A Worked Example: Designing a Minibinder Against a RelE/ParE Family Toxin

The target is a toxin of the RelE/ParE family, from a type II toxin-antitoxin system of a Chitinophagaceae bacterium; the sequence used may be one domain of it. In such systems the toxin is normally held in check by a partner antitoxin protein.

Target sequence: MAFKYILLEGAQIDYEESLQWYTVRSGTAAVNFIKAMEAAMNLICANPKRWRNKYKNYHELGLRKYPFSIIYIIDAEKELVIVTSVYHHRRTPKKRYNK

The site is mostly helical. Target residues Glu9, Gln12, Tyr15, Glu16, Leu19, Gln20, Thr23 and Val24 offer a surface that mixes acidic, polar and nonpolar side chains. Next to it lie a turn around Ser26, Gly27 and Thr28, a second helical stretch with Val31, Ile34, Lys35 and Glu38, and a strand containing Tyr5, Ile6 and Leu7.

The binder is a minibinder of 94 residues.

Starting sequence: MKNKKKFAKAVIAAHRIFNRFKREFGYATLTDFLEDIKEDPDYQKKEKEYKDDYGEVLVLFFFMLKILKKVYEDDEEMKELIEEALELIEELLE

Predicted starting complex, target first:
Amino acid sequence: MAFKYILLEGAQIDYEESLQWYTVRSGTAAVNFIKAMEAAMNLICANPKRWRNKYKNYHELGLRKYPFSIIYIIDAEKELVIVTSVYHHRRTPKKRYNK
Amino acid sequence: MKNKKKFAKAVIAAHRIFNRFKREFGYATLTDFLEDIKEDPDYQKKEKEYKDDYGEVLVLFFFMLKILKKVYEDDEEMKELIEEALELIEELLE
């Protein structure tokens, strides 16, 4: 059974800022970005421990065709993925985890 | 410029509402929901009134929100959020 997920406030803001950028490009670009995010979250929630654990208890999955990574932690007891940021690859690593 | 910012605001609001619905009812994804709407003859007729993909997307979210409004007719918080998002979309479609 797949995990559920939540986005912390900072991750929600990250996601919405990124979505806004694609929305300015076109309606199709906005929907494609949403689709990419949904696909990535489905992969994470299906097998949260599969993806790279690069710093402390943070896991990371990059979006295949986008310059973003989803940063998350796992609450195994609650079967919950907690998304801490949606990080653009050109940002400094410290900002990636200071949430 | 101003219309694109309002468009983004409408898309974000609609997406937040769908995510709450998804969590509460276990629906698959927003994109699956939108694909089902595209098969609705009423949607197909309405979207032909618009010449670009912004209009097509707005009409998709409009139909989604009308459905969700019925789902949440007894939830005042969600009704308010849905009506606010519908208002944004209606202004953009004018």
């Amino acid at each position: 059974m797949a995990f559920k997920y939540i986005l912390l406030e900072g991750a929600q803001i990250d996601y919405e800022e990124s979505l806004q950028w694609y929305t300015v490009r076109s309606g199709t670009a906005a929907v494609n970005f949403i689709k990419a995010m949904e696909a990535a979250m489905n992969l994470i929630c299906a097998n949260p421990k599969r993806w790279r654990n690069k710093y402390k208890n943070y896991h990371e999955l990059g979006l295949r065709k986008y310059p973003f990574s989803i940063i998350y932690i796992i609450d195994a007891e609650k079967e919950l993925v907690i998304v801490t940021s949606v990080y653009h690859h050109r940002r400094t690593p410290k900002k990636r985890y200071n949430k | 410029m101003k219309n694109k910012k309002k468009f983004a605001k409408a898309v974000i609001a609609a997406h937040r509402i769908f995510n709450r619905f998804k969590r509460e009812f276990g629906y698959a994804t927003l994109t699956d929901f939108l694909e089902d709407i595209k098969e609705d003859p009423d949607y197909q007729k309405k979207e032909k009134e618009y010449k670009d993909d912004y209009g097509e997307v707005l009409v998709l979210f409009f139909f989604m929100l009308k459905i969700l409004k019925k789902v949440y007719e007894d939830d005042e918080e969600m009704k308010e959020l849905i009506e606010e998002a519908l208002e944004l979309i209606e202004e953009l479609l004018e």

In the starting model, helix 1 of the binder covered much of the site. Its Phe7 lay against the target's Thr23 and Gly27, Ala8 against Gln20 and Thr23, and Ile12 against Glu16 and Leu19, while Arg16 formed a salt bridge with Glu16. Further along, binder residues Thr29, Leu30 and Thr31 met the target around Glu38, and on helix 4 Asp53 and Tyr54 hydrogen-bonded around the turn. All the structures here, and every effect on binding, come from a prediction model and not from a laboratory test, so whether any of these designs really binds is unknown. Substitutions were tried in turn, each on the best design so far, called the incumbent.

The first candidate changed Lys22 to Arg, on helix 1 of the binder. The predicted effect was positive, and the candidate became the incumbent. Lys22 had only grazed the target's Tyr5, whereas Arg22 rested firmly against it. Both side chains are positively charged, but arginine ends in a broad, flat group, which probably suits an aromatic ring better than the slimmer end of lysine.

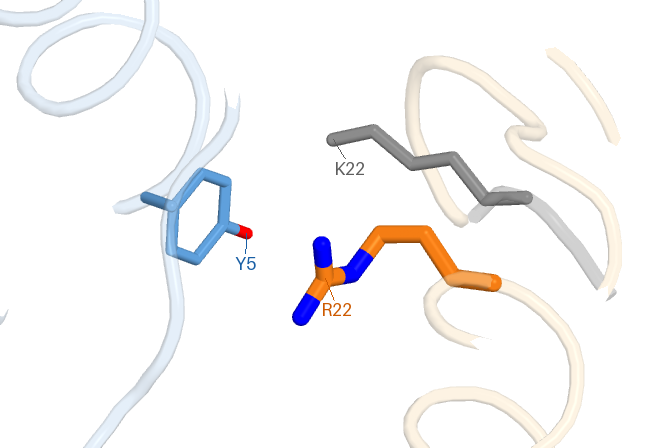
Close-up of Lys22 to Arg, with the old side chain in gray, the new one in orange and the target's Tyr5 in blue. Dashes in these pictures mark polar contacts in a single prediction; only those that persist from model to model count as bonds in the text.

The next candidate combined four substitutions: Lys4 to Leu, Ala8 to Gly, Arg22 to Lys, and Asp53 to Arg. By the model it was much less likely to bind, and the incumbent stayed. In the incumbent, Lys4 lay against the target's Val24, Ala8 against Thr23 and Arg22 against Tyr5, while Asp53 hydrogen-bonded to the side chain and backbone of Thr28. For the candidate, the model reached no placement it could trust, so none of the new contacts can be read. Losing the acidic side chain at the turn may have contributed, but the four changes cannot be told apart.

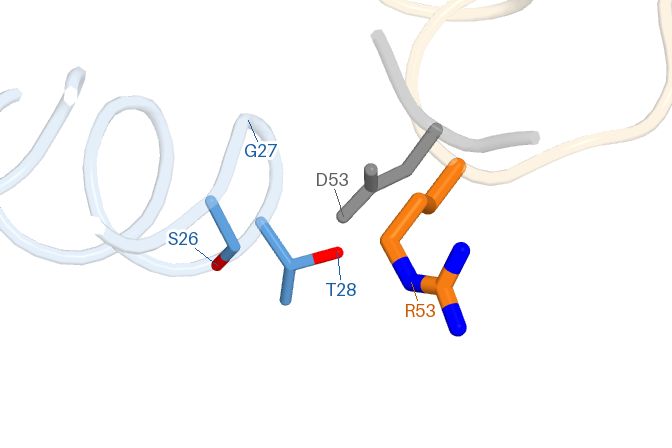
Close-up of Asp53 to Arg, with the target's Ser26, Gly27 and Thr28.

Ile12 to Ala, in the middle of helix 1, came next. This candidate ranked better and replaced the incumbent. Ile12 had touched the target's Glu16, Leu19 and Gln20; Ala12 kept Glu16 and Gln20 but gave up Leu19. Nearby, binder Arg16 added a salt bridge with Glu9 and a contact with Gln12, though Val57 lost its contact with Val31. A small side chain perhaps fits more easily than a bulky nonpolar one between the polar Glu16 and Gln20.

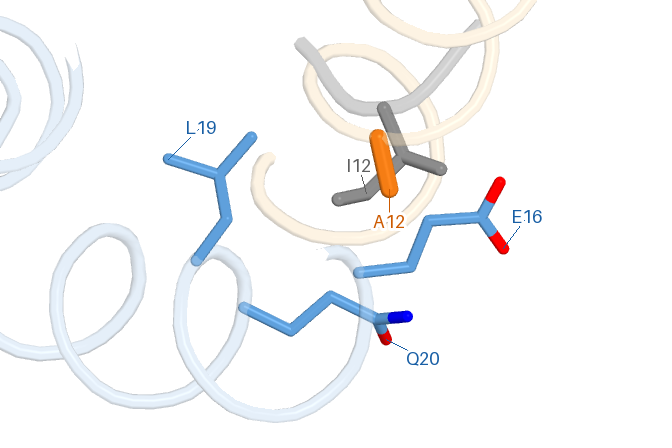
Close-up of Ile12 to Ala, with the target's Glu16, Leu19 and Gln20.

One turn earlier on the same helix, Ala8 to Gln was then tested. The substitution is predicted to be harmless, with no real change in rank, and it was not carried forward. Gln8 still touched the target's Gln20 and Thr23 and reached Leu19 as well. The binder shifted, however: Lys4 exchanged its contact with Val24 for a hydrogen bond to the backbone of Thr23 and a contact with Ser26, and Phe7 left Thr23 and Gly27 for Val31. These gains and losses may roughly cancel.

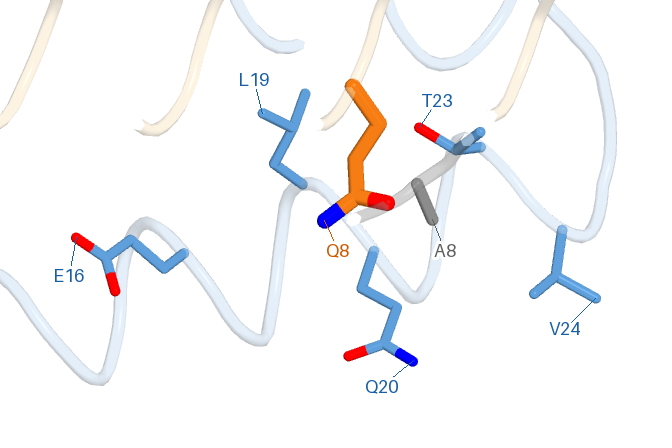
Close-up of Ala8 to Gln, with the target's Glu16, Leu19, Gln20, Thr23 and Val24.

Thr29 to Phe altered the loop that follows helix 1. It is predicted to be strongly harmful, and the incumbent was kept. Thr29 had rested against the target's Glu38; Phe29 made no lasting contact with the target, and the binder took up a different pose. The large, stiff aromatic ring may simply not have fitted where the smaller threonine had been.

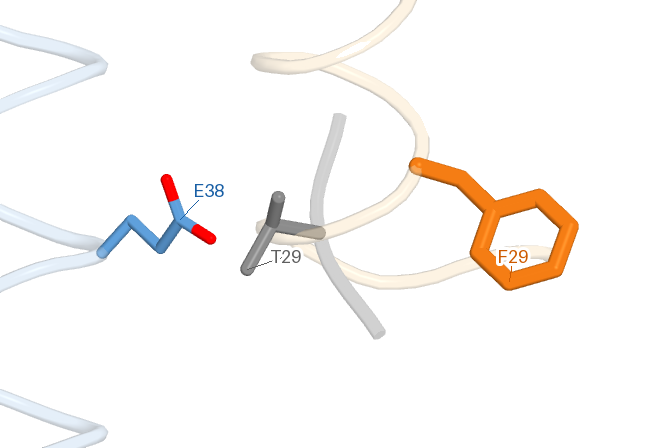
Close-up of Thr29 to Phe, with the target's Glu38.

Its neighbor at the start of helix 2 was the next site, with Leu30 to Phe. The candidate ranked far worse and was dropped. Yet Phe30 kept both interactions of Leu30: contact with the target's Ile34, and a hydrogen bond from its own backbone to Glu38. Elsewhere, Arg22 gained a hydrogen bond to the backbone of Tyr5, and His15 lost one to Tyr15. The contacts do not account for so large a drop, though the extra bulk of phenylalanine may have been hard to accommodate.

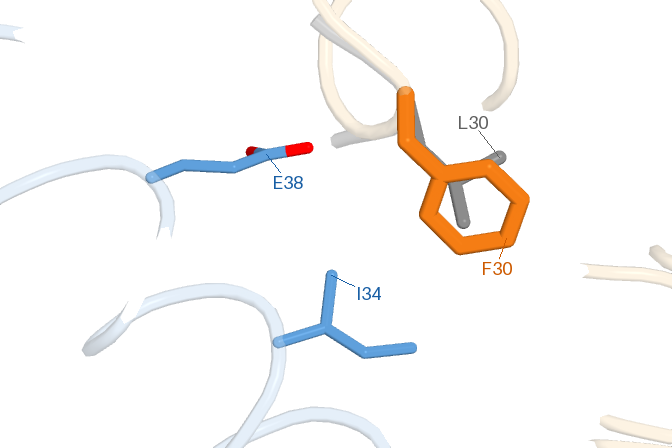
Close-up of Leu30 to Phe, with the target's Ile34 and Glu38.

A second group of four followed, all on helix 1: Arg16 to Lys, Asn19 to Asp, Arg22 to Gln, and Arg23 to Ser. Together they made the design far less likely to bind, by the model, and the incumbent remained. Arg16 had bridged the target's Glu9 and Glu16, but Lys16 held no steady contact. Asn19 had hydrogen-bonded to Gln12, while Asp19 turned to Tyr5. Gln22 left Tyr5 and only grazed Glu38 and Asn42, and Ser23 left Ile6 and only brushed the target's Lys4. The lost salt bridges are a plausible cause, but the group does not isolate them.

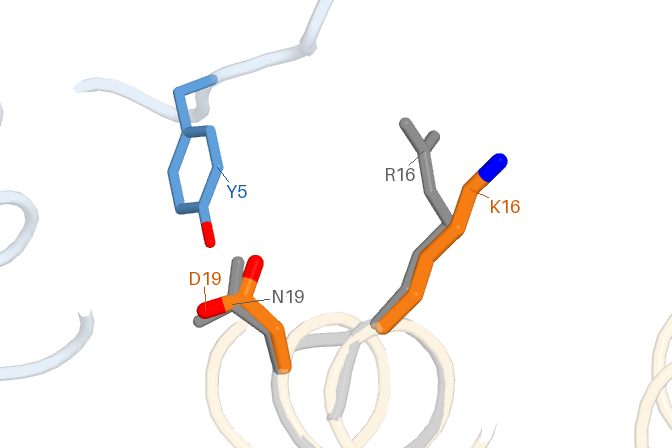
Close-up of Arg16 to Lys and Asn19 to Asp, with the old binder laid onto the new pose and the target's Tyr5 drawn.

Position 16 was then changed alone, from Arg to Tyr. The predicted effect was strongly negative, and the incumbent was unchanged. Tyr16 kept none of the contacts of Arg16, which had paired with the target's Glu9 and Glu16 and lain against Gln12. New hydrogen bonds, from His15 to Glu38 and from Asn19 to Tyr5, did not make up for this. Tyrosine carries no positive charge to offer two acidic residues, which probably explains much of the loss.

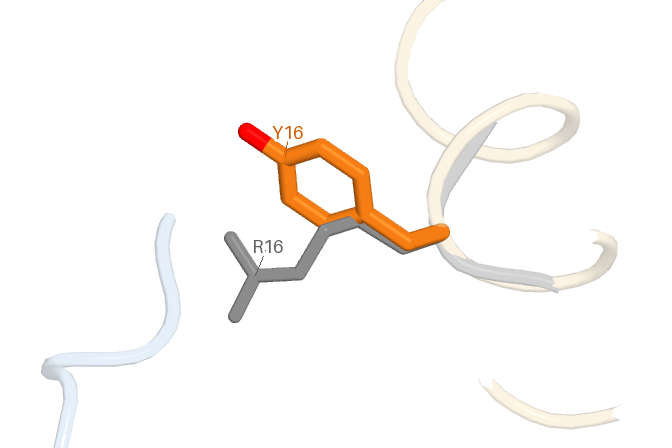
Close-up of Arg16 to Tyr, with the old binder laid onto the new pose; no target residue is close enough to be drawn.

Arg22 to Ile was another single substitution on helix 1. It ranked far worse and was not adopted. Arg22 had lain against the target's Tyr5; with Ile22 the model gave no placement worth relying on, so the new surroundings cannot be described. Isoleucine lacks the charge and the flat end group of arginine, and that may be why it could not stand in beside the aromatic ring.

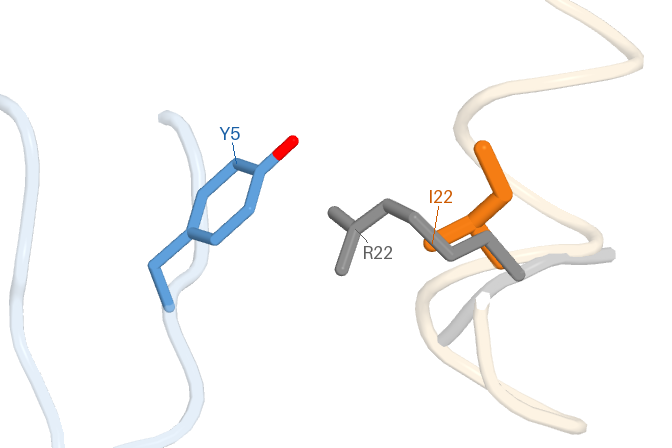
Close-up of Arg22 to Ile, with the variant laid onto the earlier design's pose and the target's Tyr5 drawn.

Near the beginning of helix 1, Phe7 to Trp exchanged one aromatic residue for a larger one. The change is predicted to be very harmful, and the incumbent held its place. Phe7 had sat against the target's Thr23 and Gly27; Trp7 kept Thr23 but met Ala30 instead of Gly27. Binder residues Lys4, Val11 and Ala12 each lost a contact, while His15 and Tyr54 gained some. The bigger ring system may have been too large for this spot.

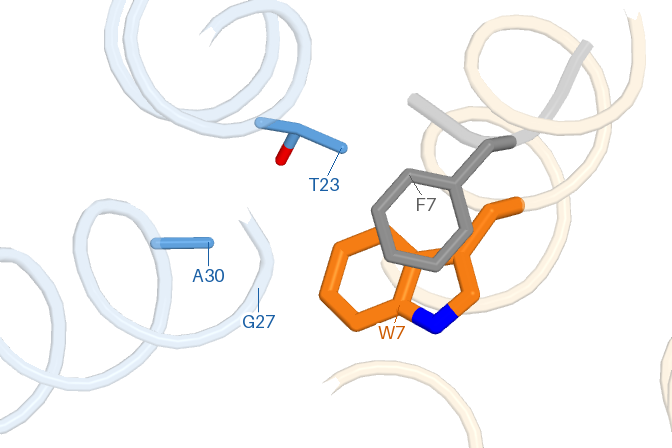
Close-up of Phe7 to Trp, with the target's Thr23, Gly27 and Ala30.

The loop was revisited with Thr29 to Leu. This candidate, too, was far less likely to bind, by the model, and was set aside. Thr29 had touched the target's Glu38, but the model could not place the leucine variant with confidence. Leucine is smaller than phenylalanine and has no ring, so aromatic bulk cannot be the whole story at this position. The contacts offer no clear reason.

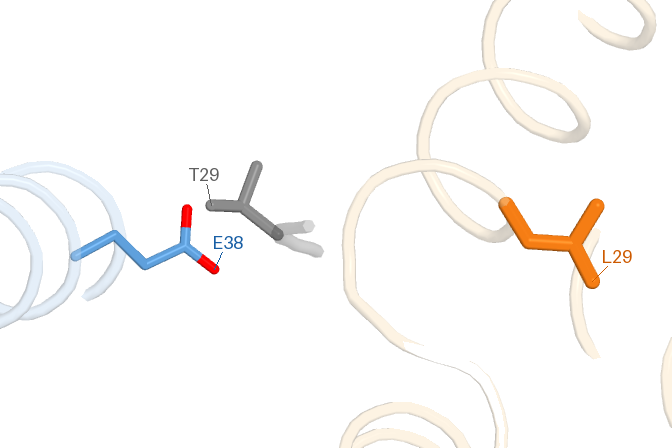
Close-up of Thr29 to Leu, with the variant laid onto the earlier design's pose and the target's Glu38 drawn.

Another set of four on helix 1 comprised Lys4 to Leu, Phe7 to Gln, Ala8 to Tyr, and Arg16 to Asn. It ranked far worse, leaving the incumbent in place. The original residues had covered the target's Val24 (Lys4), Thr23 and Gly27 (Phe7), and Gln20 and Thr23 (Ala8), with Arg16 bridging Glu9 and Glu16. No trustworthy pose emerged for the candidate. Asparagine is uncharged and cannot replace those salt bridges, which may be part of the cause, but the share of each change is unknown.

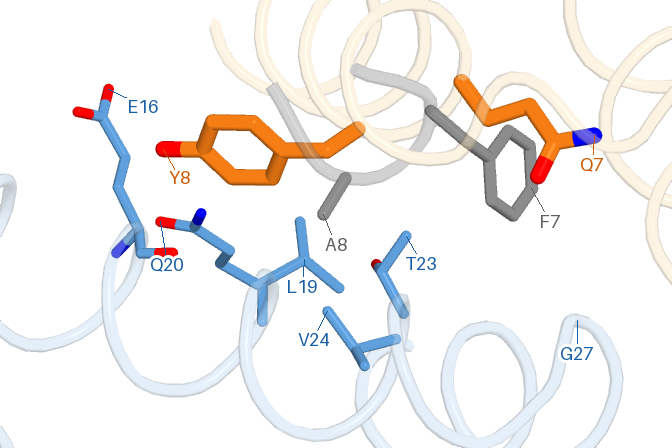
Close-up of Ala8 to Tyr and Phe7 to Gln, with the target's Glu16, Leu19, Gln20, Thr23, Val24 and Gly27.

Arg23 to Glu reversed a charge near the end of helix 1. The predicted effect was positive and large, and the candidate became the incumbent. Arg23 had rested against the target's Ile6; Glu23 kept that contact and added a hydrogen bond to the backbone of Leu7. Arg22 also gained a hydrogen bond, to the backbone of Tyr5, and His15 exchanged its bond to Tyr15 for one to Gln12. The added polar contacts along the target's strand are the likeliest reason.

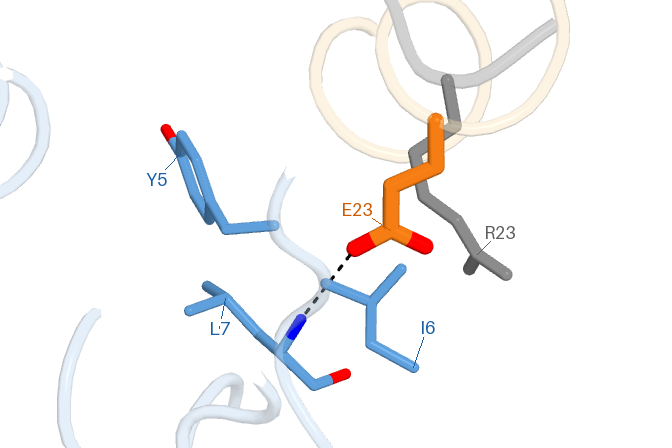
Close-up of Arg23 to Glu, with the target's Tyr5, Ile6 and Leu7.

His15 to Leu was tried next on this new incumbent. It ranked about level, so it is predicted to be harmless, and the incumbent was retained. His15 had hydrogen-bonded to the target's Gln12 and lain against Tyr15 and Leu19. Leu15 gave up the hydrogen bond, kept the other two contacts and added Glu16. A nonpolar side chain suits Leu19 and the ring of Tyr15, which may have balanced the lost polar contact.

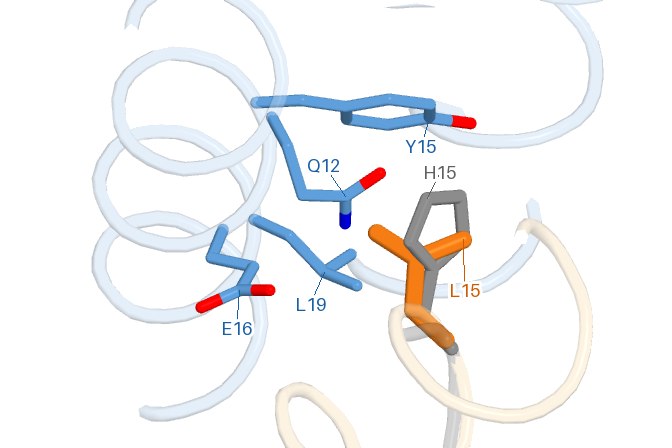
Close-up of His15 to Leu, with the target's Gln12, Tyr15, Glu16 and Leu19.

The same substitution returned in a group: Ala14 to Gly, His15 to Leu, Thr29 to Met, and Tyr54 to Asn. The candidate ranked better and became the incumbent. Neither Ala14 nor Gly14 held the target steadily. Leu15 again lay against the target's Tyr15 and Leu19, and Met29 kept the contact with Glu38. Tyr54 had hydrogen-bonded to the backbone of Val24 and Arg25 and touched Ser26; Asn54 hydrogen-bonded to the backbone of Gly27 instead, while Asp53 lost its contacts with Gly27. Since His15 to Leu made no difference alone, the gain probably depended on other members of the group, but which ones is unresolved.

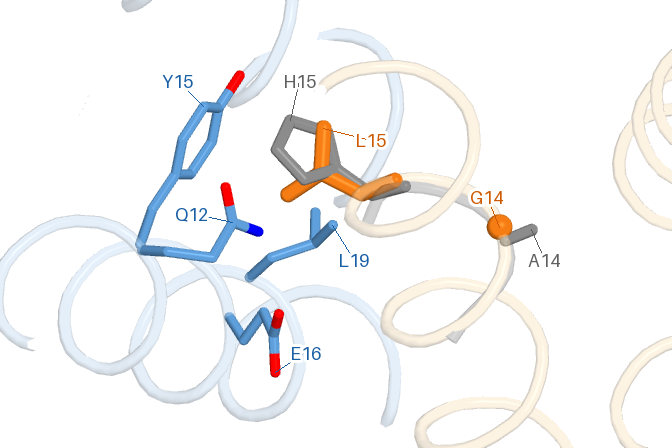
Close-up of His15 to Leu and Ala14 to Gly, with the target's Gln12, Tyr15, Glu16 and Leu19.

Lys9 to Arg, on helix 1, kept the positive charge. Even so, it is predicted to be severely harmful, and it was not carried forward. Lys9 had only skimmed the target's Gln20, and the arginine variant received no reliable pose. So little contact was at stake that the interface does not explain the result.

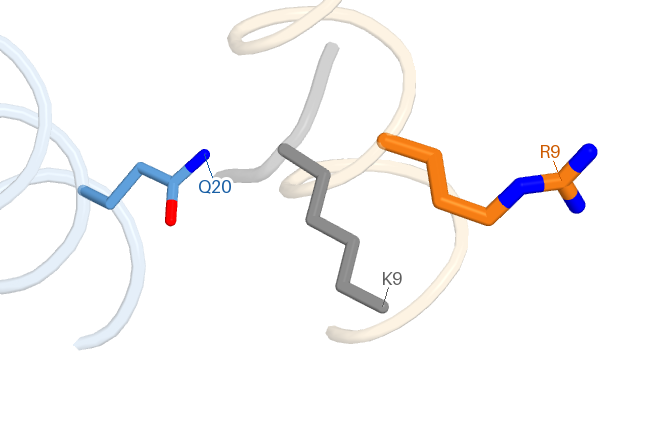
Close-up of Lys9 to Arg, with the target's Gln20.

The last candidate changed Glu23 to Phe. It ranked far worse, and the incumbent stood. Phe23 still lay against the target's Ile6, but the hydrogen bond to the backbone of Leu7 was gone. Binder residues Val57 and Phe61 gained contacts with Val31 and Ile34, without rescuing the design. A phenylalanine side chain cannot form the hydrogen bond that glutamate made, which fits the drop.

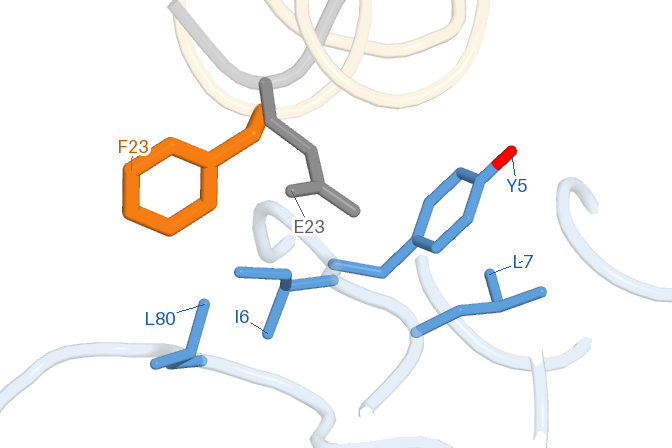
Close-up of Glu23 to Phe, with the target's Tyr5, Ile6, Leu7 and Leu80.

The best design overall was therefore the incumbent formed by the group of four that included Thr29 to Met. Compared with the start, it carries Ile12 to Ala, Ala14 to Gly, His15 to Leu, Lys22 to Arg, Arg23 to Glu, Thr29 to Met and Tyr54 to Asn. It is predicted to be far more likely to bind than the starting design.

Final sequence: MKNKKKFAKAVAAGLRIFNRFREEFGYAMLTDFLEDIKEDPDYQKKEKEYKDDNGEVLVLFFFMLKILKKVYEDDEEMKELIEEALELIEELLE

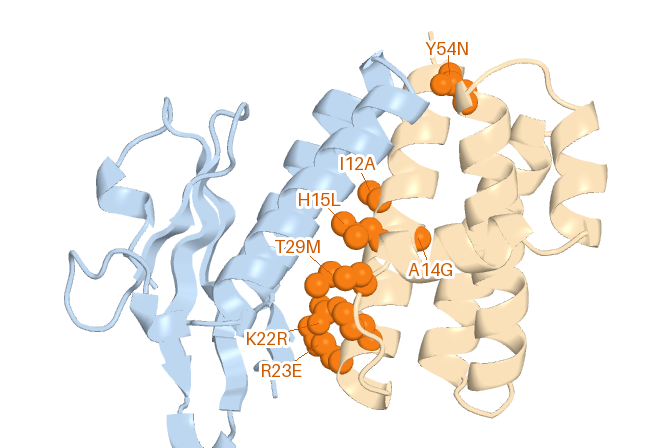
The whole final complex, with the target in pale blue, the binder in pale orange and the side chains that differ from the start shown as orange spheres.

What this target wants, as far as the predictions go, is a helix 1 whose side chains match a varied surface. At position 16 they favor arginine, which pairs with the target's Glu9 and Glu16; tyrosine failed there alone, and lysine and asparagine failed within groups. At position 22 they favor arginine beside Tyr5, over lysine and isoleucine. At position 23 they favor glutamate, which touches Ile6 and bonds to the backbone of Leu7; a nonpolar phenylalanine lost that bond and ranked far worse.

Small or moderate side chains are favored in the middle of the helix. Alanine did better than isoleucine at position 12, while position 8 accepted either alanine or glutamine. Position 15 took histidine or leucine equally well when changed alone. Phenylalanine is preferred to tryptophan at position 7, and lysine to arginine at position 9, though the contacts do not explain the second preference.

Around Glu38, the predictions favor keeping leucine at position 30 and avoiding phenylalanine or leucine at position 29. Methionine at 29 was acceptable as part of a group, so nonpolar character alone is not the fault. At the turn, Asp53 hydrogen-bonds to Thr28 and Asn54 to the backbone of Gly27. Both seem worth keeping, but neither position was tested alone, so that advice is tentative. The broadest caution is against giving up the charged and polar partners of helix 1, or adding bulk where the fit is already close.